# Fitting a nanobody to an Amphi-Trp domain

A phenylalanine on a target loop sits among several side chains of the starting nanobody, with a proline next door and lysine-rich strands nearby. The target is an Amphi-Trp domain-containing protein from Thermococcaceae.

Target sequence: MLRMGCGKKAREEVTPEVREKVKELLSRAELVERGGKVVVFVDGKKVGKLKFMAPVDELEVESVWRGPFGTKVELSWRGRFAGSLLLREGL

Starting nanobody: QLQLVESGGGLVQAGGSLRLSCTASGSVVAMGWFRQGPGKEREFVAYINVEDGIIYYADSVKGRFTISRDNAKNTLYLQMNSLKSEDTAVYYCAALLDFFIDDSVVWGKGTRVTVSS

That phenylalanine is the target's Phe69, met by the binder's Ala30, Tyr47, Ala94, Leu96 and Val105. Numbering runs sequentially along each chain and follows no antibody scheme. All structures and binding outcomes here are computed, and none is measured. Each trial edits the working design, meaning the best so far, and only improvements carry forward.

## The Phe69 loop and its neighbouring strands

Q: Does F100V/D102S compromise binding?

A: No, predicted binding is intact, and the working design stays. Both edits lie in CDR3, the binder's third binding loop. Phe100 spreads across the target's Lys46 to Lys49, Ser84 and Leu85, whereas valine meets Lys49 and Phe81. Ser102 trades salt bridges with the target's Lys9 and Lys72 for a backbone hydrogen bond to Lys9, removing a negative charge near its Glu74. The binder shifts and makes other backbone bonds, which may offset the losses.

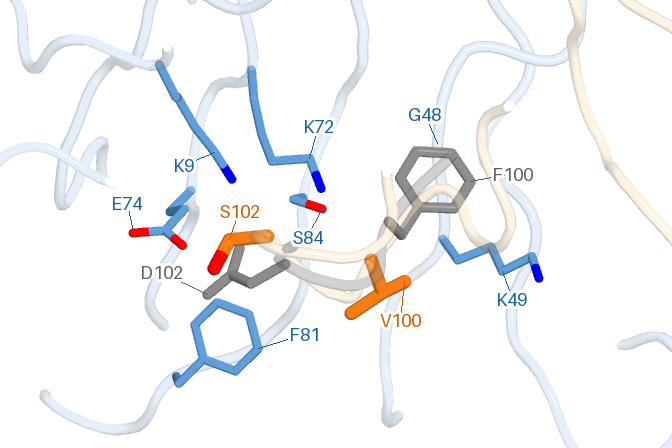
F100V/D102S, with old side chains gray, new ones orange and target residues blue, including Lys9, Lys49, Lys72 and Phe81. In every panel, a dashed line is a polar contact in that particular model; the text goes by what most predictions agree on, which may be fewer bonds.

Q: Would I54T/V105T make a stronger or weaker binder?

A: Neither: the prediction is comparable, so the edits are left behind. Position 54, by CDR2, loses its contact with the target's Lys45, while the binder's Phe99 picks up the target's Arg88. Thr105 still rests against the target's Pro68 and Phe69, plausibly because threonine shares valine's branched shape.

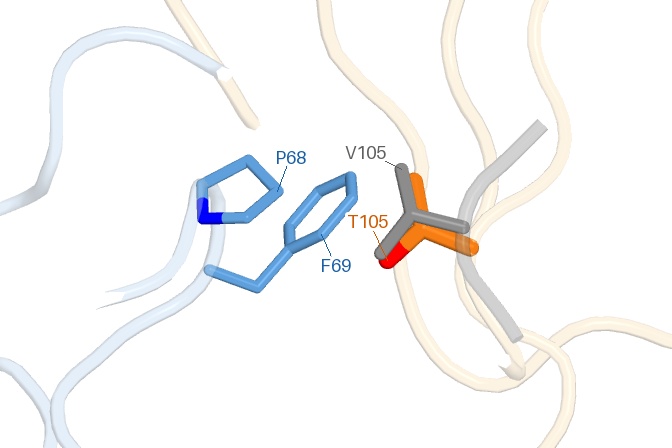
V105T beside the target's Pro68 and Phe69.

Q: Does the L96K/L97P variant bind more tightly than the working design?

A: No, it is predicted to bind less tightly, and it cannot be placed reliably. Lysine brings a charge to where Leu96 lies against the target's Phe69. The binder's Leu97 has no consistent target contact, but proline could distort CDR3, so either edit may be responsible.

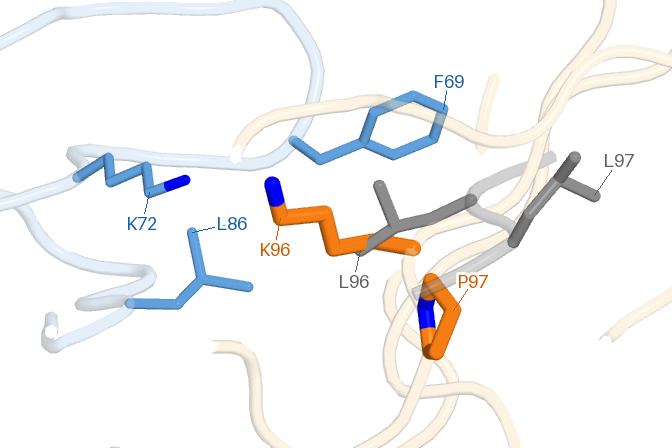
L96K/L97P with the target's Phe69, Lys72 and Leu86.

Q: How does A30I/G32F compare with the working design?

A: It is expected to underperform, and its placement is uncertain. Around the end of CDR1, Ala30 contacts the target's Phe69 and Gly32 grazes it. Enlarging both may crowd the space that the ring occupies.

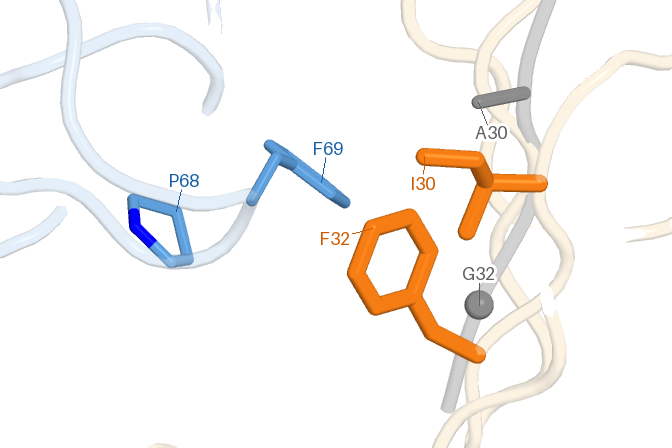
A30I/G32F near the target's Pro68 and Phe69.

Q: Does L96K/F100T compromise binding?

A: Yes, predicted binding suffers, with no dependable arrangement of the complex. Lysine again replaces a hydrophobic partner of the target's Phe69, and threonine removes the ring covering the target's strands. Valine at 100 is tolerated alongside D102S, so suspicion leans toward L96K, though it is never tested alone.

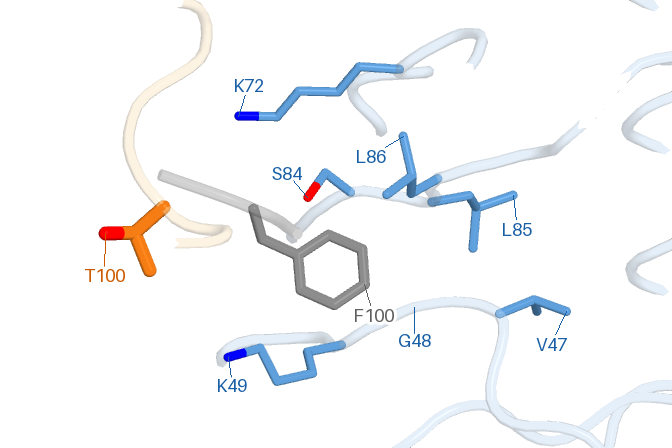
F100T with target residues including Val47, Gly48, Lys49 and Ser84.

## CDR2, CDR3 and the surface around Arg88

Q: Would N49W/E51D make a stronger or weaker binder?

A: Stronger, in the prediction, and this pair of CDR2 edits joins the working design. Asn49 only skims the target's Arg88, but tryptophan lies against both Arg88 and Phe69. Glu51 hardly reaches the target's Lys46, while Asp51 forms a salt bridge with its Arg88. As the binder shifts, its Asp52 also pairs with the target's Lys45 and Arg88. An aromatic face and nearby acids suit arginine's flat, charged tip, so both edits may contribute.

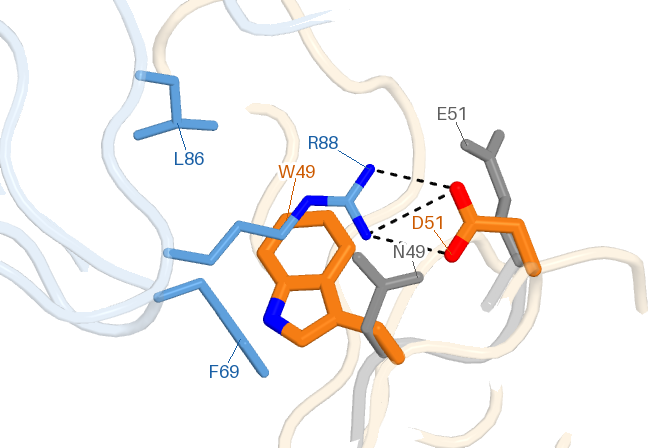
N49W/E51D with the target's Phe69, Leu86 and Arg88, the old binder overlaid on the new pose.

Q: Does W49K/F99R bind more tightly than this new working design?

A: No, less tightly, as modelled. Trp49 loses its hold on the target's Phe69 and Arg88, and Phe99 its hold on the target's Lys46, Leu86 and Arg88. Their replacements make only glancing contacts. The binder moves, gaining a salt bridge at Asp98 but losing bridges from Asp51 and Asp52. Positive side chains probably make poor substitutes for rings on such a positive surface.

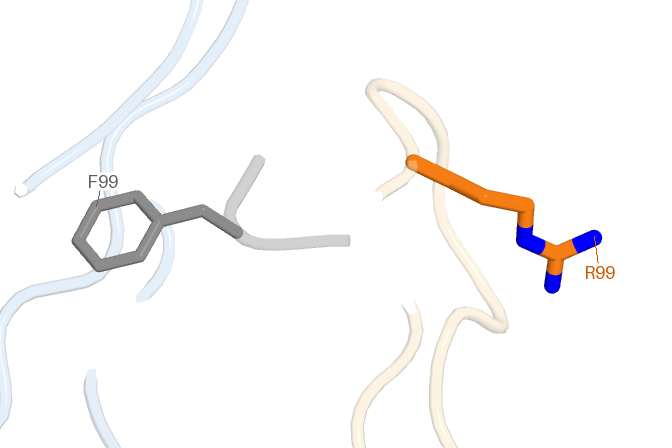
F99R, the old binder overlaid on the new pose, with no target residue near enough to draw.

Q: How does L96M/D102E measure up to the working design?

A: It probably matches it in predicted binding, and is not kept. Methionine preserves leucine's contact with the target's Phe69 and adds Leu86, consistent with position 96 suiting a hydrophobic chain. Glu102 retains the salt bridge to the target's Lys72 but loses the one to Lys9.

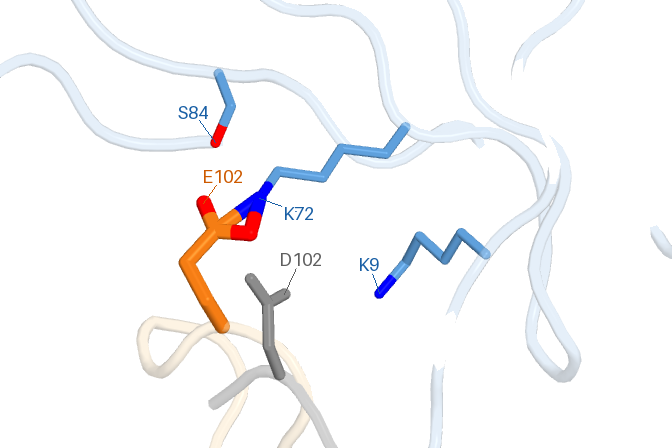
D102E with the target's Lys9, Lys72 and Ser84.

Q: Does W49N/A94W compromise binding?

A: Yes, predicted binding falls sharply, and no reliable complex emerges. Restoring Asn49 removes the ring spanning the target's Phe69 and Arg88. At the base of CDR3, tryptophan replaces the small Ala94, another Phe69 contact. The starting design docks with Asn49, so crowding at 94 plausibly adds to the damage.

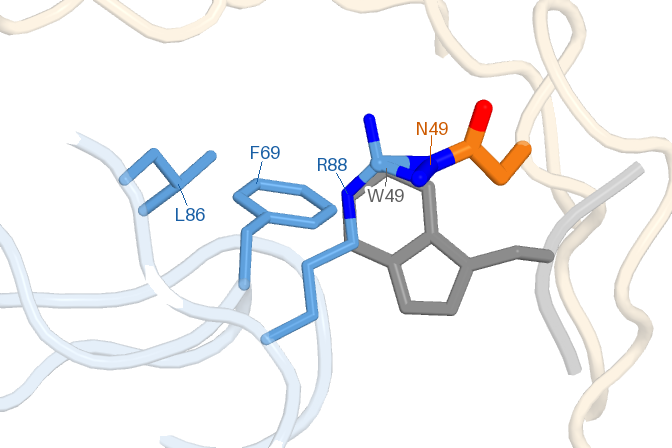
W49N with the target's Phe69, Leu86 and Arg88.

Q: Would W49D/Y56H give a stronger or weaker binder?

A: Weaker, by prediction. Asp49 finds a salt bridge with the target's Lys46 but gives up tryptophan's contacts. Just past CDR2, Tyr56 lies against the target's Arg88 and Glu89, whereas histidine merely brushes Arg88. The binder shifts, and its Asp51 switches from the target's Arg88 to Lys49. Another acid apparently cannot make up for the lost packing.

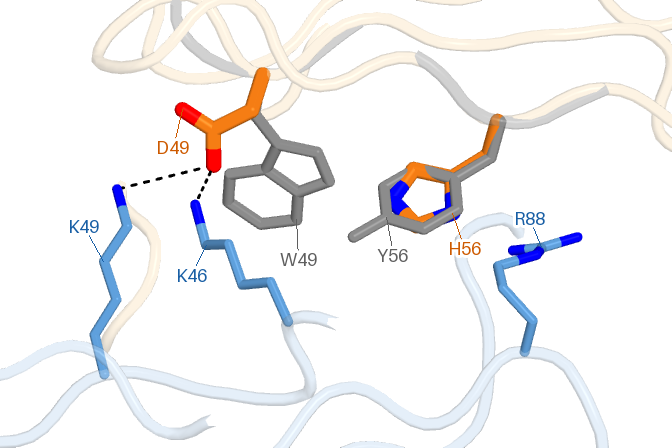
W49D/Y56H with the target's Lys46, Lys49 and Arg88, the old binder overlaid on the new pose.

Q: Does A94K/F99Y bind more tightly than the working design?

A: No, modelled binding is far weaker, with no trustworthy placement. Lysine puts length and charge where Ala94 meets the target's Phe69, and like tryptophan it may simply not fit. Tyrosine adds a hydroxyl to the ring that contacts the target's Lys46, Leu86 and Arg88, and could share the blame.

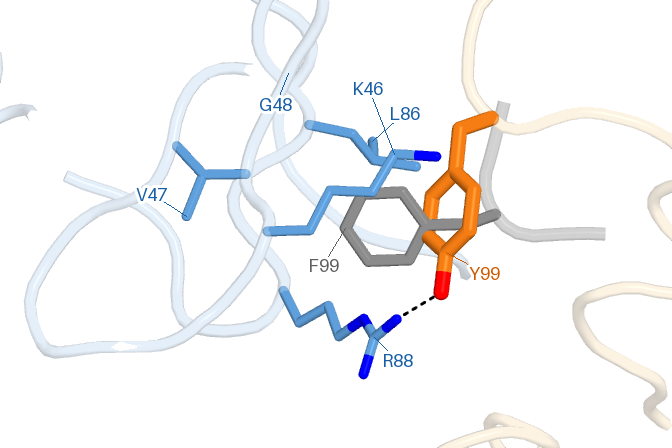
F99Y with target residues including Lys46, Leu86 and Arg88.

## The lysine-rich strands and the Lys9 edge

Q: How does A30L/S104D compare with the working design?

A: It is predicted to outperform it by a wide margin, and both edits carry forward. Ala30's contact with the target's Phe69 gives way to a faint one between leucine and the target's Leu86. Ser104 has no stable partner, and aspartate only just reaches the target's Lys9.

These contacts do not explain so large a gain. Extra negative charge may help, as may the binder's repositioning: its Trp49 leaves the target's Phe69 and Arg88 for Lys46 and Lys49, while its framework residue Phe44 meets Arg88.

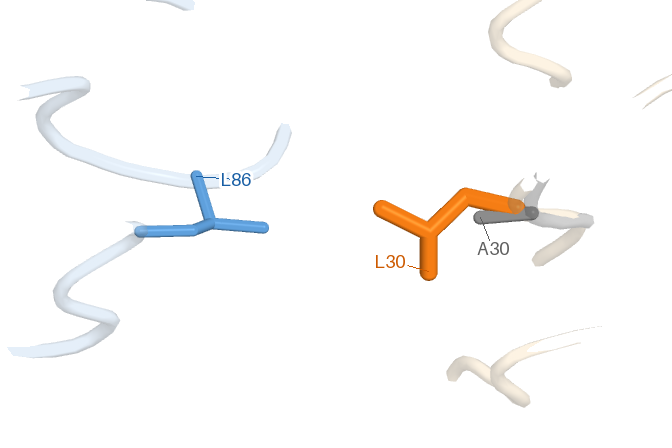
A30L near the target's Leu86, the old binder overlaid on the new pose.

Q: Does Y47V/F99I compromise binding?

A: Yes, severely, in the prediction. In the working design, Phe99 now nestles among the target's Gly48, Lys49, Lys72, Ser84 and Leu86. Isoleucine makes backbone hydrogen bonds to Lys72 and Ser84 but loses that packing, suggesting that the flat ring matters. Just before CDR2, Val47 still meets the target's Phe69 as tyrosine does, though its smaller surface may also cost something.

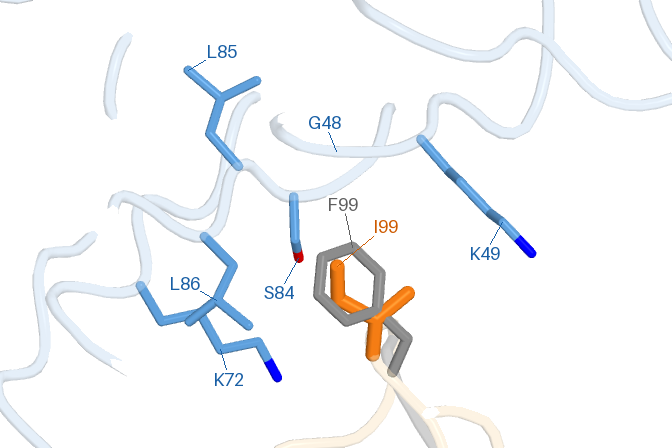
F99I with target residues including Gly48, Lys49, Lys72, Ser84 and Leu86.

Q: Would Y56Q/D103N make a stronger or weaker binder?

A: Stronger, as computed, and it becomes the working design. Tyr56 contacts the target's Lys45 and hydrogen bonds to its Lys46 backbone, while glutamine lies against Arg88 instead. Asn103 gives up aspartate's salt bridges with the target's Lys9 and Lys72, keeping just a light touch on Lys9. The contacts offer no clear reason for the improvement.

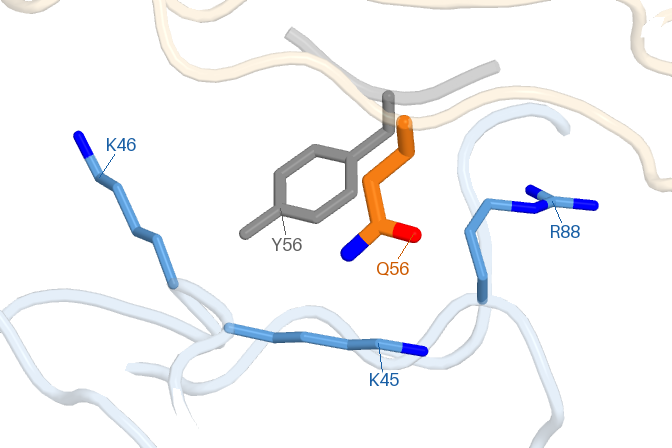
Y56Q with the target's Lys45, Lys46 and Arg88.

Q: Does D52W/D104N bind more tightly than the working design?

A: No, it is expected to bind far less tightly. Trp52 reaches the target's Val32, Arg34 and Phe41 but forfeits aspartate's salt bridge to Lys46. Position 104 loses its faint contact with the target's Lys9, and the binder's Asp102 loses its bridge to that lysine. Removing two acids probably costs more than the new packing repays.

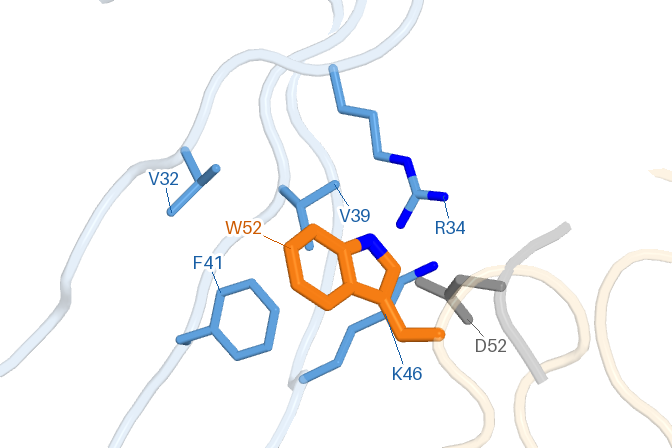
D52W with the target's Val32, Arg34, Val39, Phe41 and Lys46.

Q: How does F99S/D104W fare against the working design?

A: It is predicted to underperform badly. Serine keeps none of Phe99's steady contacts with the target's strands. Trp104 finds the target's Lys8 but removes an acid near Lys9. Losing the ring is a likely cause, although the lost charge could matter too.

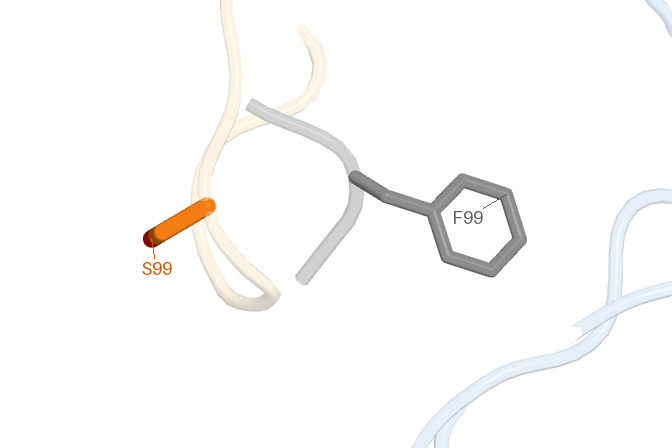
F99S, the old binder overlaid on the new pose, with no target residue close enough to show.

## The whole interface

The best design overall carries A30L/N49W/E51D/Y56Q/D103N/S104D. It is predicted to bind far better than the start, with a confidently modelled interface.

Final sequence: QLQLVESGGGLVQAGGSLRLSCTASGSVVLMGWFRQGPGKEREFVAYIWVDDGIIQYADSVKGRFTISRDNAKNTLYLQMNSLKSEDTAVYYCAALLDFFIDNDVVWGKGTRVTVSS

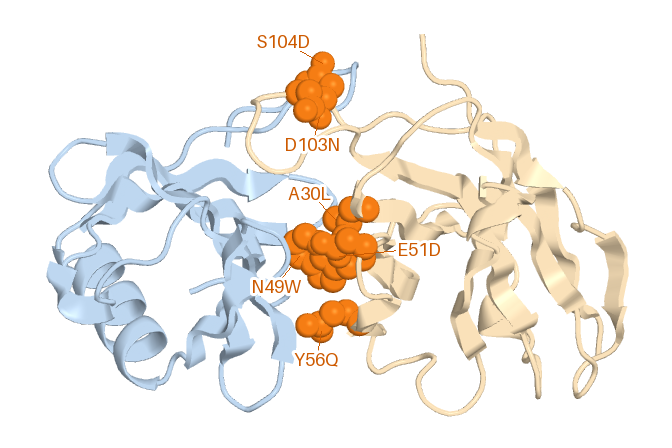
The final complex, with the target pale blue, the binder pale orange and side chains that differ from the start as orange spheres.

Because the edits come in pairs, single-position preferences are inferences. Around the target's Pro68 and Phe69, the predictions favor a hydrophobic cradle made of the binder's Leu30, Phe34, Tyr47, Ala94, Leu96, Val105 and Trp107. Position 94 seems best kept small, while methionine at 96 and threonine at 105 appear tolerated.

Across the target's strands, they favor rings at the binder's Trp49 and Phe99, with Phe100 looking more replaceable in the starting design. The binder's Phe44, Tyr47 and Gln56 cover the target's Arg88. Acids complete the fit: the binder's Asp51 and Asp52 pair with the target's Lys46, and its Asp102 pairs with the target's Lys9, with Asp104 nearby. Not every acid is needed, as D103N shows.

The predictions disfavor crowding the target's Phe69 or placing lysine beside it, replacing the binder's Trp49 or Phe99, and stripping the acids from positions 52 and 104 together.